Target, a bacterial toxin: MPRITRRPLAEADILEVWDYIADDSIDAADRWVDRPDEQLRLLAAQPMMGRARDELAPGVRSFPFGRYVVFYAPLDDGIDVIRVLHGARDVHAVFEPGQ

Starting binder, a 63-residue minibinder: SPNVSFEEFEKALEKVKEKKGDDAEILYEKGKEMLEAYKNGDTYESDPEYVQNVYKVLLKMLQ

In silico complex, binder last:
């Protein structure tokens, strides 16, 4: 099975997205949490589906999941999830030094 | 570099729709999202690199 690790900021991002969605519907927020796990498993099995984002940091790739973008690094046997951000965010501000 | 046409992408996607399994379902839903983004003029979610990369996975699943 592909390995999926999540950095602390990615774990916080997922909780923030859940909380944002739950303001409108707790059921929708619960369904969203389940879908990232399934989509992350697909991405971990096919880590080259994302696009290279070396301009942000070496080895970073991104892949869109709905309104959100998963930023990750491929591993030998899966992926390491770095951030999960809303697609309208300025990602350069997120990856700048001092973040 | 040669990119798949959206017509070829859609054909492969419809074949994946007939496959069973959670991975096929998730991939189909993802491909439909990308096609809808293209039809709406949203080139970020339908970026040619993402489309080509997903197309390669579609073909692999259909093998």
């Amino acid at each position: 099975m592909p390995r999926i690790t999540r950095r602390p900021l990615a774990e916080a991002d997922i909780l923030e997205v859940w909380d944002y969605i739950a303001d409108d519907s707790i059921d929708a927020a619960d369904r969203w949490v389940d879908r990232p796990d399934e989509q992350l498993r697909l991405l971990a099995a096919q880590p080259m589906m994302g696009r290279a984002r070396d301009e942000l940091a070496p080895g970073v790739r991104s892949f869109p999941f709905g309104r959100y973008v998963v930023f990750y690094a491929p591993l030998d046997d899966g992926i390491d999830v770095i951030r999960v951000l809303h697609g309208a965010r300025d990602v350069h501000a997120v990856f700048e030094p001092g973040q | 570099s040669p990119n798949v046409s959206f017509e070829e992408f859609e054909k492969a996607l419809e074949k994946v729709k007939e496959k069973k399994g959670d991975d096929a379902e998730i991939l189909y839903e993802k491909g439909k999202e990308m096609l809808e983004a293209y039809k709406n003029g949203d080139t970020y979610e339908s970026d040619p690199e993402y489309v080509q990369n997903v197309y390669k996975v579609l073909l692999k699943m259909l093998q």

All structures and binding effects described here were predicted by computation, and none was measured.

## Mutant 1: E33->L

Compared with the starting design, the first baseline, E33->L was computed to be flat for binding. The glutamate, in the binder's second helix, had hydrogen-bonded to the backbone of target G66, whereas leucine only grazed target R35. That bond apparently contributed little, and the baseline stayed unchanged.

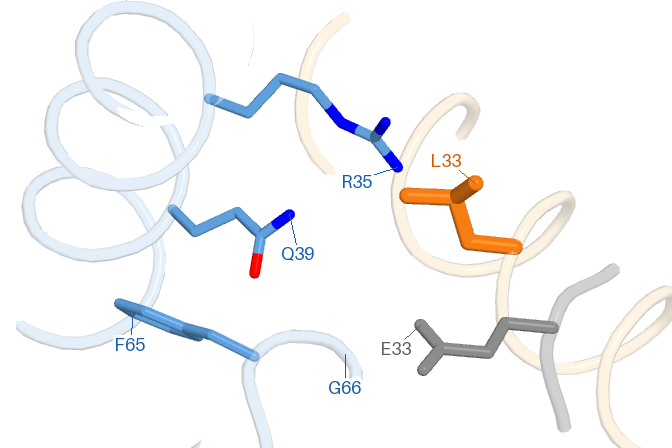
E33->L near target R35 and G66, with the old side chain gray, the new one orange and target residues blue. The close-ups each come from a single predicted structure, whose polar contacts are dashed; a bond that most other predictions lack is treated as absent in the text.

## Mutant 2: D23->M

The predictions suggested that D23->M left affinity much lower. The aspartate, also in the second helix, had merely brushed target L42, and the mutant could not be placed reliably on the target. So faint a contact did not explain the loss. D23 was retained.

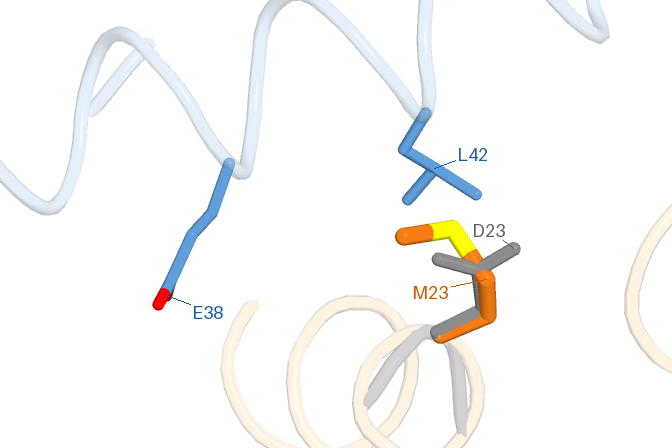
D23->M overlaid on the earlier pose, beside target E38 and L42.

## Mutant 3: Y50->H + V54->M

Y50->H + V54->M was predicted to be highly unfavorable for binding. In the binder's third helix, Y50 had lain against target G50, R51, S62, F63 and P64 and hydrogen-bonded to S62, while V54 met target F63. The mutant had no dependable pose and was discarded. Histidine may have been too short to fill the tyrosine's site, or methionine too long for the valine's, but their effects could not be separated.

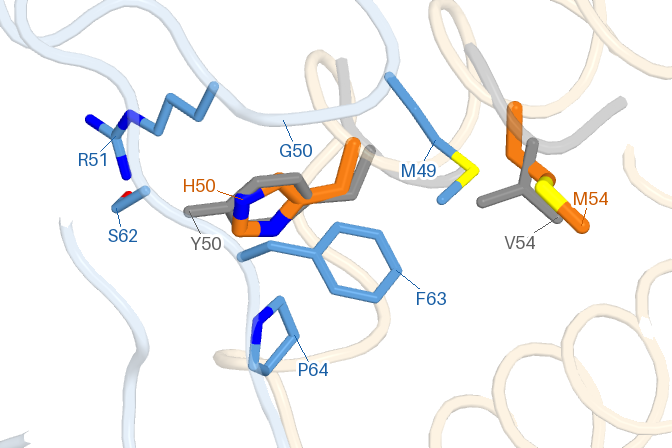
Y50->H + V54->M among target G50, R51, S62, F63 and P64.

## Mutant 4: K30->Q

K30->Q improved predicted affinity. Like the lysine before it, this second-helix glutamine touched target F63 and hydrogen-bonded to the backbone of P64, but it also reached F65. A neutral amide probably suited these aromatic surroundings because it could donate a hydrogen bond without burying a charge. The mutant became the baseline.

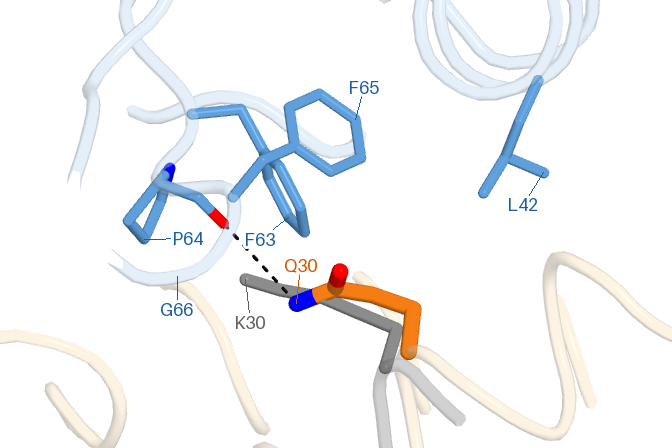
K30->Q beside target F63, P64 and F65.

## Mutant 5: E49->N

Against the new baseline, E49->N was computed to be strongly negative for binding. The third-helix glutamate had rested against target R51 and formed a salt bridge with it. With asparagine, which is shorter and uncharged, no credible pose emerged. The charge pair was probably an important anchor, and E49 stayed.

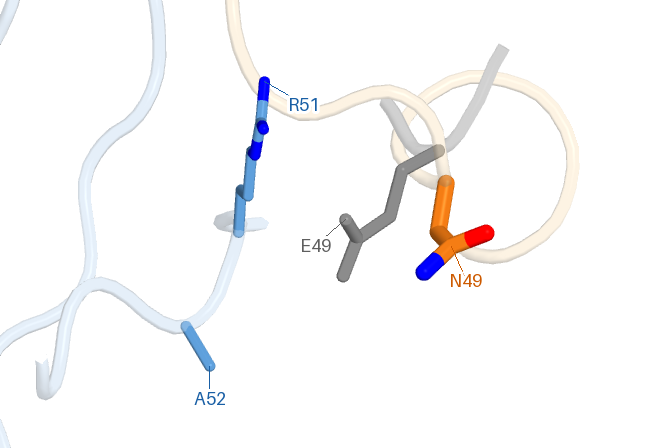
E49->N superimposed on the earlier pose, near target R51 and A52.

## Mutant 6: V57->Q

V57->Q appeared to lower modelled affinity sharply. The valine, farther along the third helix, had nestled against target Q46 and M49, whereas the mutant's placement was uncertain. A longer, polar side chain presumably made a poor substitute for a compact nonpolar one next to methionine. The mutation was dropped.

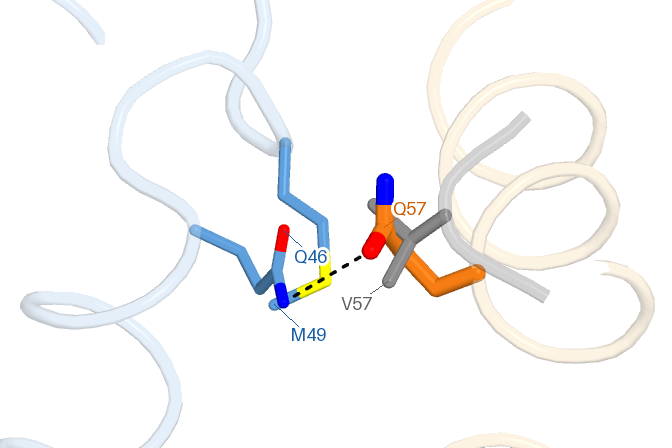
V57->Q next to target Q46 and M49.

## Mutant 7: N53->Y

N53->Y was very unfavorable for predicted binding. From the third helix, the asparagine had hydrogen-bonded to the backbone of target M48, M49 and G50 and leaned on M49. The tyrosine mutant found no reliable pose and was set aside. A bulky ring probably could not reproduce the close fit of a small amide against that backbone.

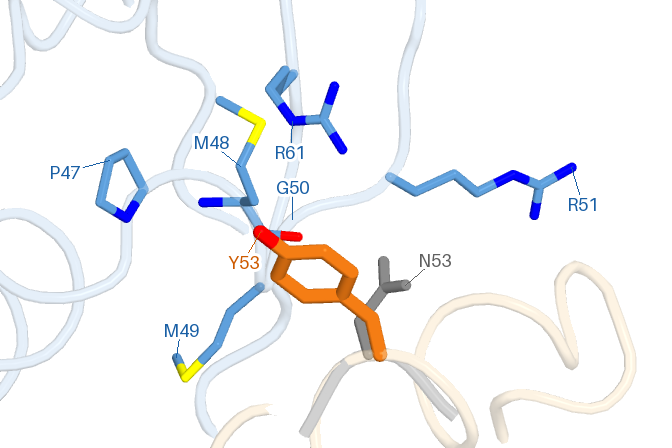
N53->Y laid onto the earlier pose, by target M48, M49 and G50.

## Mutant 8: N53->T + K60->R

N53->T + K60->R greatly weakened predicted affinity. The pair replaced both the backbone-binding asparagine and a third-helix lysine that had hydrogen-bonded to target Q46, and the resulting complex could not be modelled with confidence. Threonine, like tyrosine, lacks the amide, which suggested that size alone was not the issue, although R60 may have shared the blame. Neither mutation was kept.

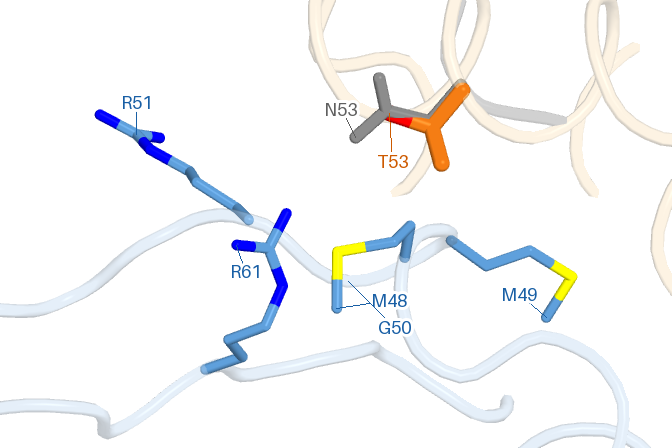
N53->T overlaid on the earlier pose, by target M48, M49 and G50.

## Mutant 9: E45->Q

Relative to the baseline, E45->Q was computed to be positive for binding. The glutamate, in the loop between the binder's second and third helices, had contacted target P64 and hydrogen-bonded to the backbone of G66. Glutamine only skimmed P64, F65 and G66, and binder I26 lost its contact with target E38. The contacts did not explain the gain, though shedding a charge while keeping the side chain's length may have helped. This mutant became the baseline.

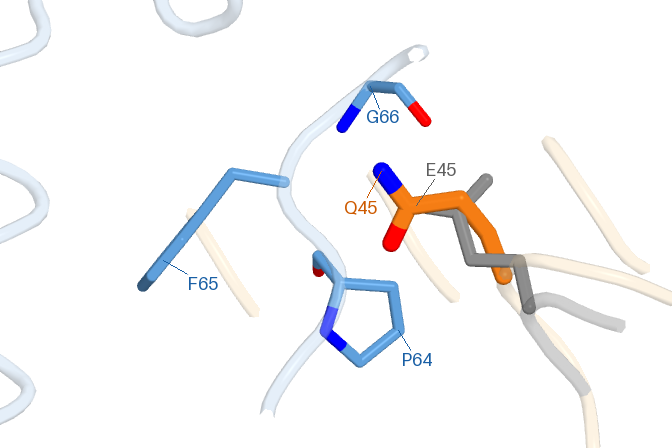
E45->Q alongside target P64, F65 and G66.

## Mutant 10: Q45->V

Q45->V seemed to leave predicted affinity far lower. Valine still brushed target P64 and G66 but no longer F65, and binder I26 regained target E38. These small shifts hardly accounted for the loss. Neutrality was evidently not enough, and the loop may have needed a flexible, polar residue rather than a branched hydrophobic one. Q45 remained.

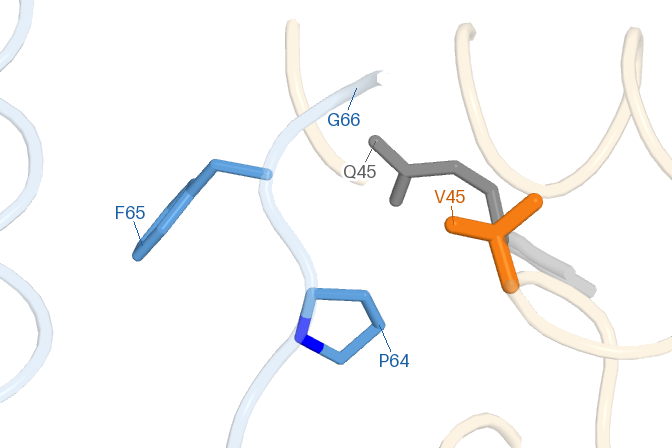
Q45->V near target P64, F65 and G66.

## Mutant 11: L27->F + Q30->L

L27->F + Q30->L was predicted to be markedly unfavorable for binding. In the second helix, phenylalanine extended the contact of position 27 from target L42 to Q46 and M49. Q30, which in the current baseline hydrogen-bonded to target W32, gave way to a leucine that lacked this bond and traded target F65 for M49. Binder I26 also lost W32. The added nonpolar contact may not have repaid the loosened hold on W32, but neither mutation was tested alone. Both were dropped.

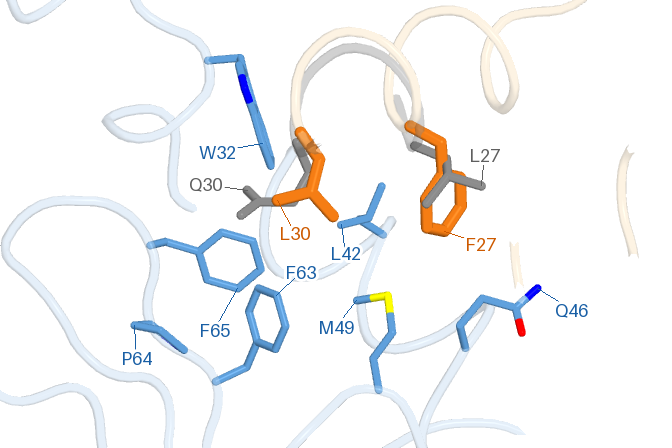
L27->F + Q30->L among target W32, L42, Q46, M49, F63 and F65.

## Mutant 12: E29->D

E29->D weakened predicted affinity. The second-helix glutamate had lain against target W32, whereas aspartate barely reached target R35. Binder I26 and Q30 also let go of W32, and their new contacts, with target E38 and P64 respectively, did not appear to compensate, nor did closer contact between binder Q45 and P64. Since the charge was unchanged, the missing methylene group was the likely cause. E29 was kept.

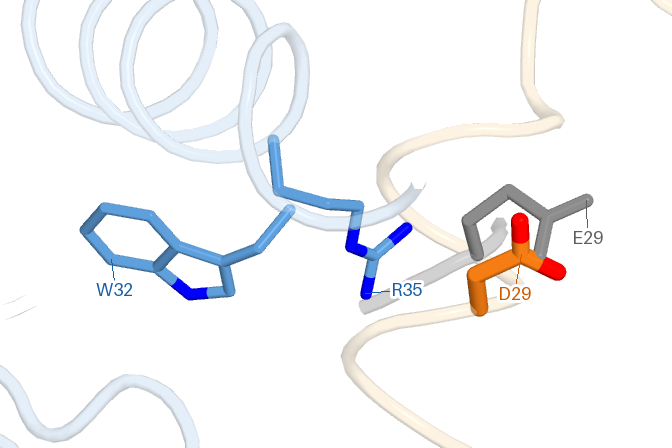
E29->D near target W32 and R35.

## Mutant 13: D22->E + Y50->H

Set against the baseline, D22->E + Y50->H was computed to be strongly negative for binding. In the second helix, E22 turned a glancing contact with target R41 into a salt bridge, and binder E33 gained another with target R35. H50, however, kept only target P64 from the tyrosine's broad site, while binder I26, E29 and Q30 lost contacts with target W32. Both mutants containing H50 had fared badly, which implicated the loss of tyrosine without isolating it. The baseline stood.

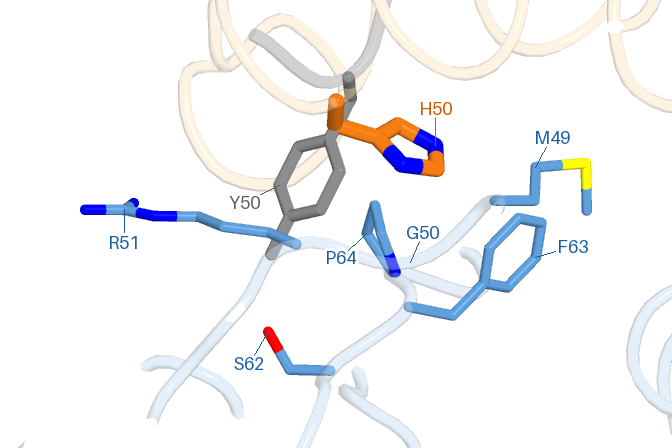
Y50->H beside target G50, R51, S62, F63 and P64.

## Mutant 14: I26->L + Q52->L

I26->L + Q52->L appeared to raise predicted affinity. In the second helix, L26 kept the isoleucine's contacts with target W32, R41 and L42 and added E38. Position 52, in the third helix, had no consistent target contact before or after. Leucine's shape may have fitted better at 26, and it favors helices, which could have helped at either site. The credit could not be divided, and both mutations entered the baseline.

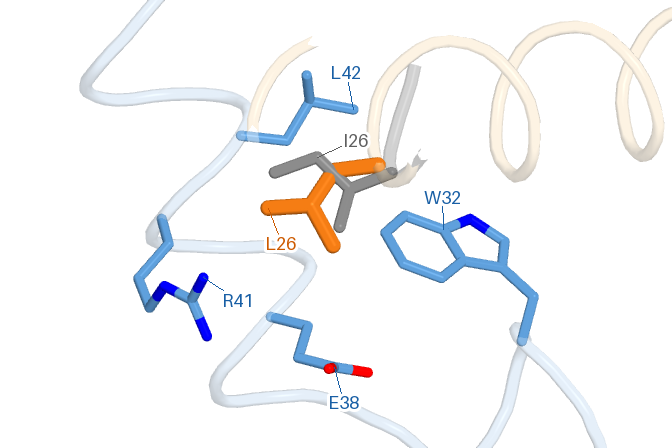
I26->L among target W32, E38, R41 and L42.

## Mutant 15: D23->W + N53->W

D23->W + N53->W was deeply unfavorable for modelled binding. Whereas D23 had only grazed target A45, W23 hydrogen-bonded to the backbone of L42 and spread across L42, L43, Q46, M49 and F63. W53 kept the backbone bond to target M49, lost that to G50 and pressed against G50, R51 and F63. The binder shifted, and although it gained contacts elsewhere, its L26 left target W32, E38 and R41. The large rings probably displaced a better arrangement, and neither was kept.

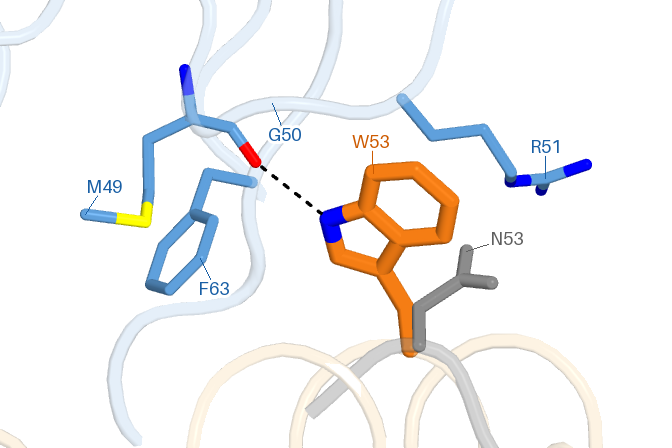
N53->W near target M49, G50, R51 and F63, with the old binder laid onto the new pose.

## Mutant 16: E29->N

E29->N substantially weakened predicted affinity. Unlike glutamate, asparagine made no lasting contact with the target. Binder L26 also lost target W32 and R41, and binder Q30 lost its hydrogen bond to W32. As with aspartate, a shorter side chain seemed to undo the cluster around the tryptophan, and removing the charge may have added to the cost. The baseline was unchanged.

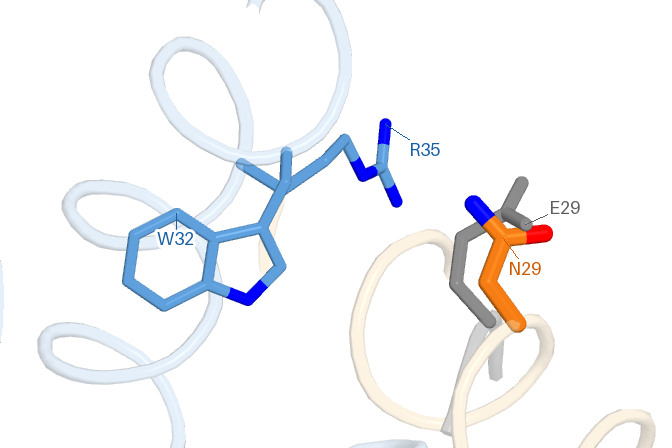
E29->N near target W32 and R35.

## The resulting design

The best design was mutant 14, carrying I26->L + K30->Q + E45->Q + Q52->L: SPNVSFEEFEKALEKVKEKKGDDAELLYEQGKEMLEAYKNGDTYQSDPEYVLNVYKVLLKMLQ

Its interface was modelled with confidence, and it was predicted to bind far better than the starting design.

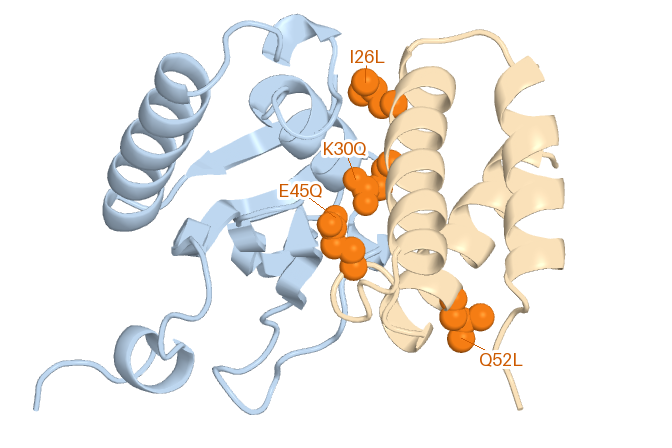
The final complex, with the target pale blue, the binder pale orange and side chains that differ from the start as orange spheres.

The predictions favored a second helix gathered around target W32 and L42, with leucine at binder positions 26 and 27, a long glutamate at 29, and a glutamine at 30 that could hydrogen-bond to W32 while touching F63 and F65. In the binder's loop, glutamine at 45 near target G66 did better than glutamate or valine.

Along the third helix, they favored an acidic E49 paired with target R51, which binder D47 also engaged, and a tyrosine at 50 spanning target G50, R51 and S62 to P64. Position 53 was best served by a small amide facing the backbone of target M49 and G50, and positions 54 and 57 by compact valines near target M49, F63 and Q46.

The changes to avoid were shortening 29, enlarging 23, making 57 long and polar, and replacing E49, Y50 or N53, although Y50 was changed only in pairs. Extra salt bridges or broader nonpolar contact did not improve predicted binding when they came at the expense of the hold on target W32.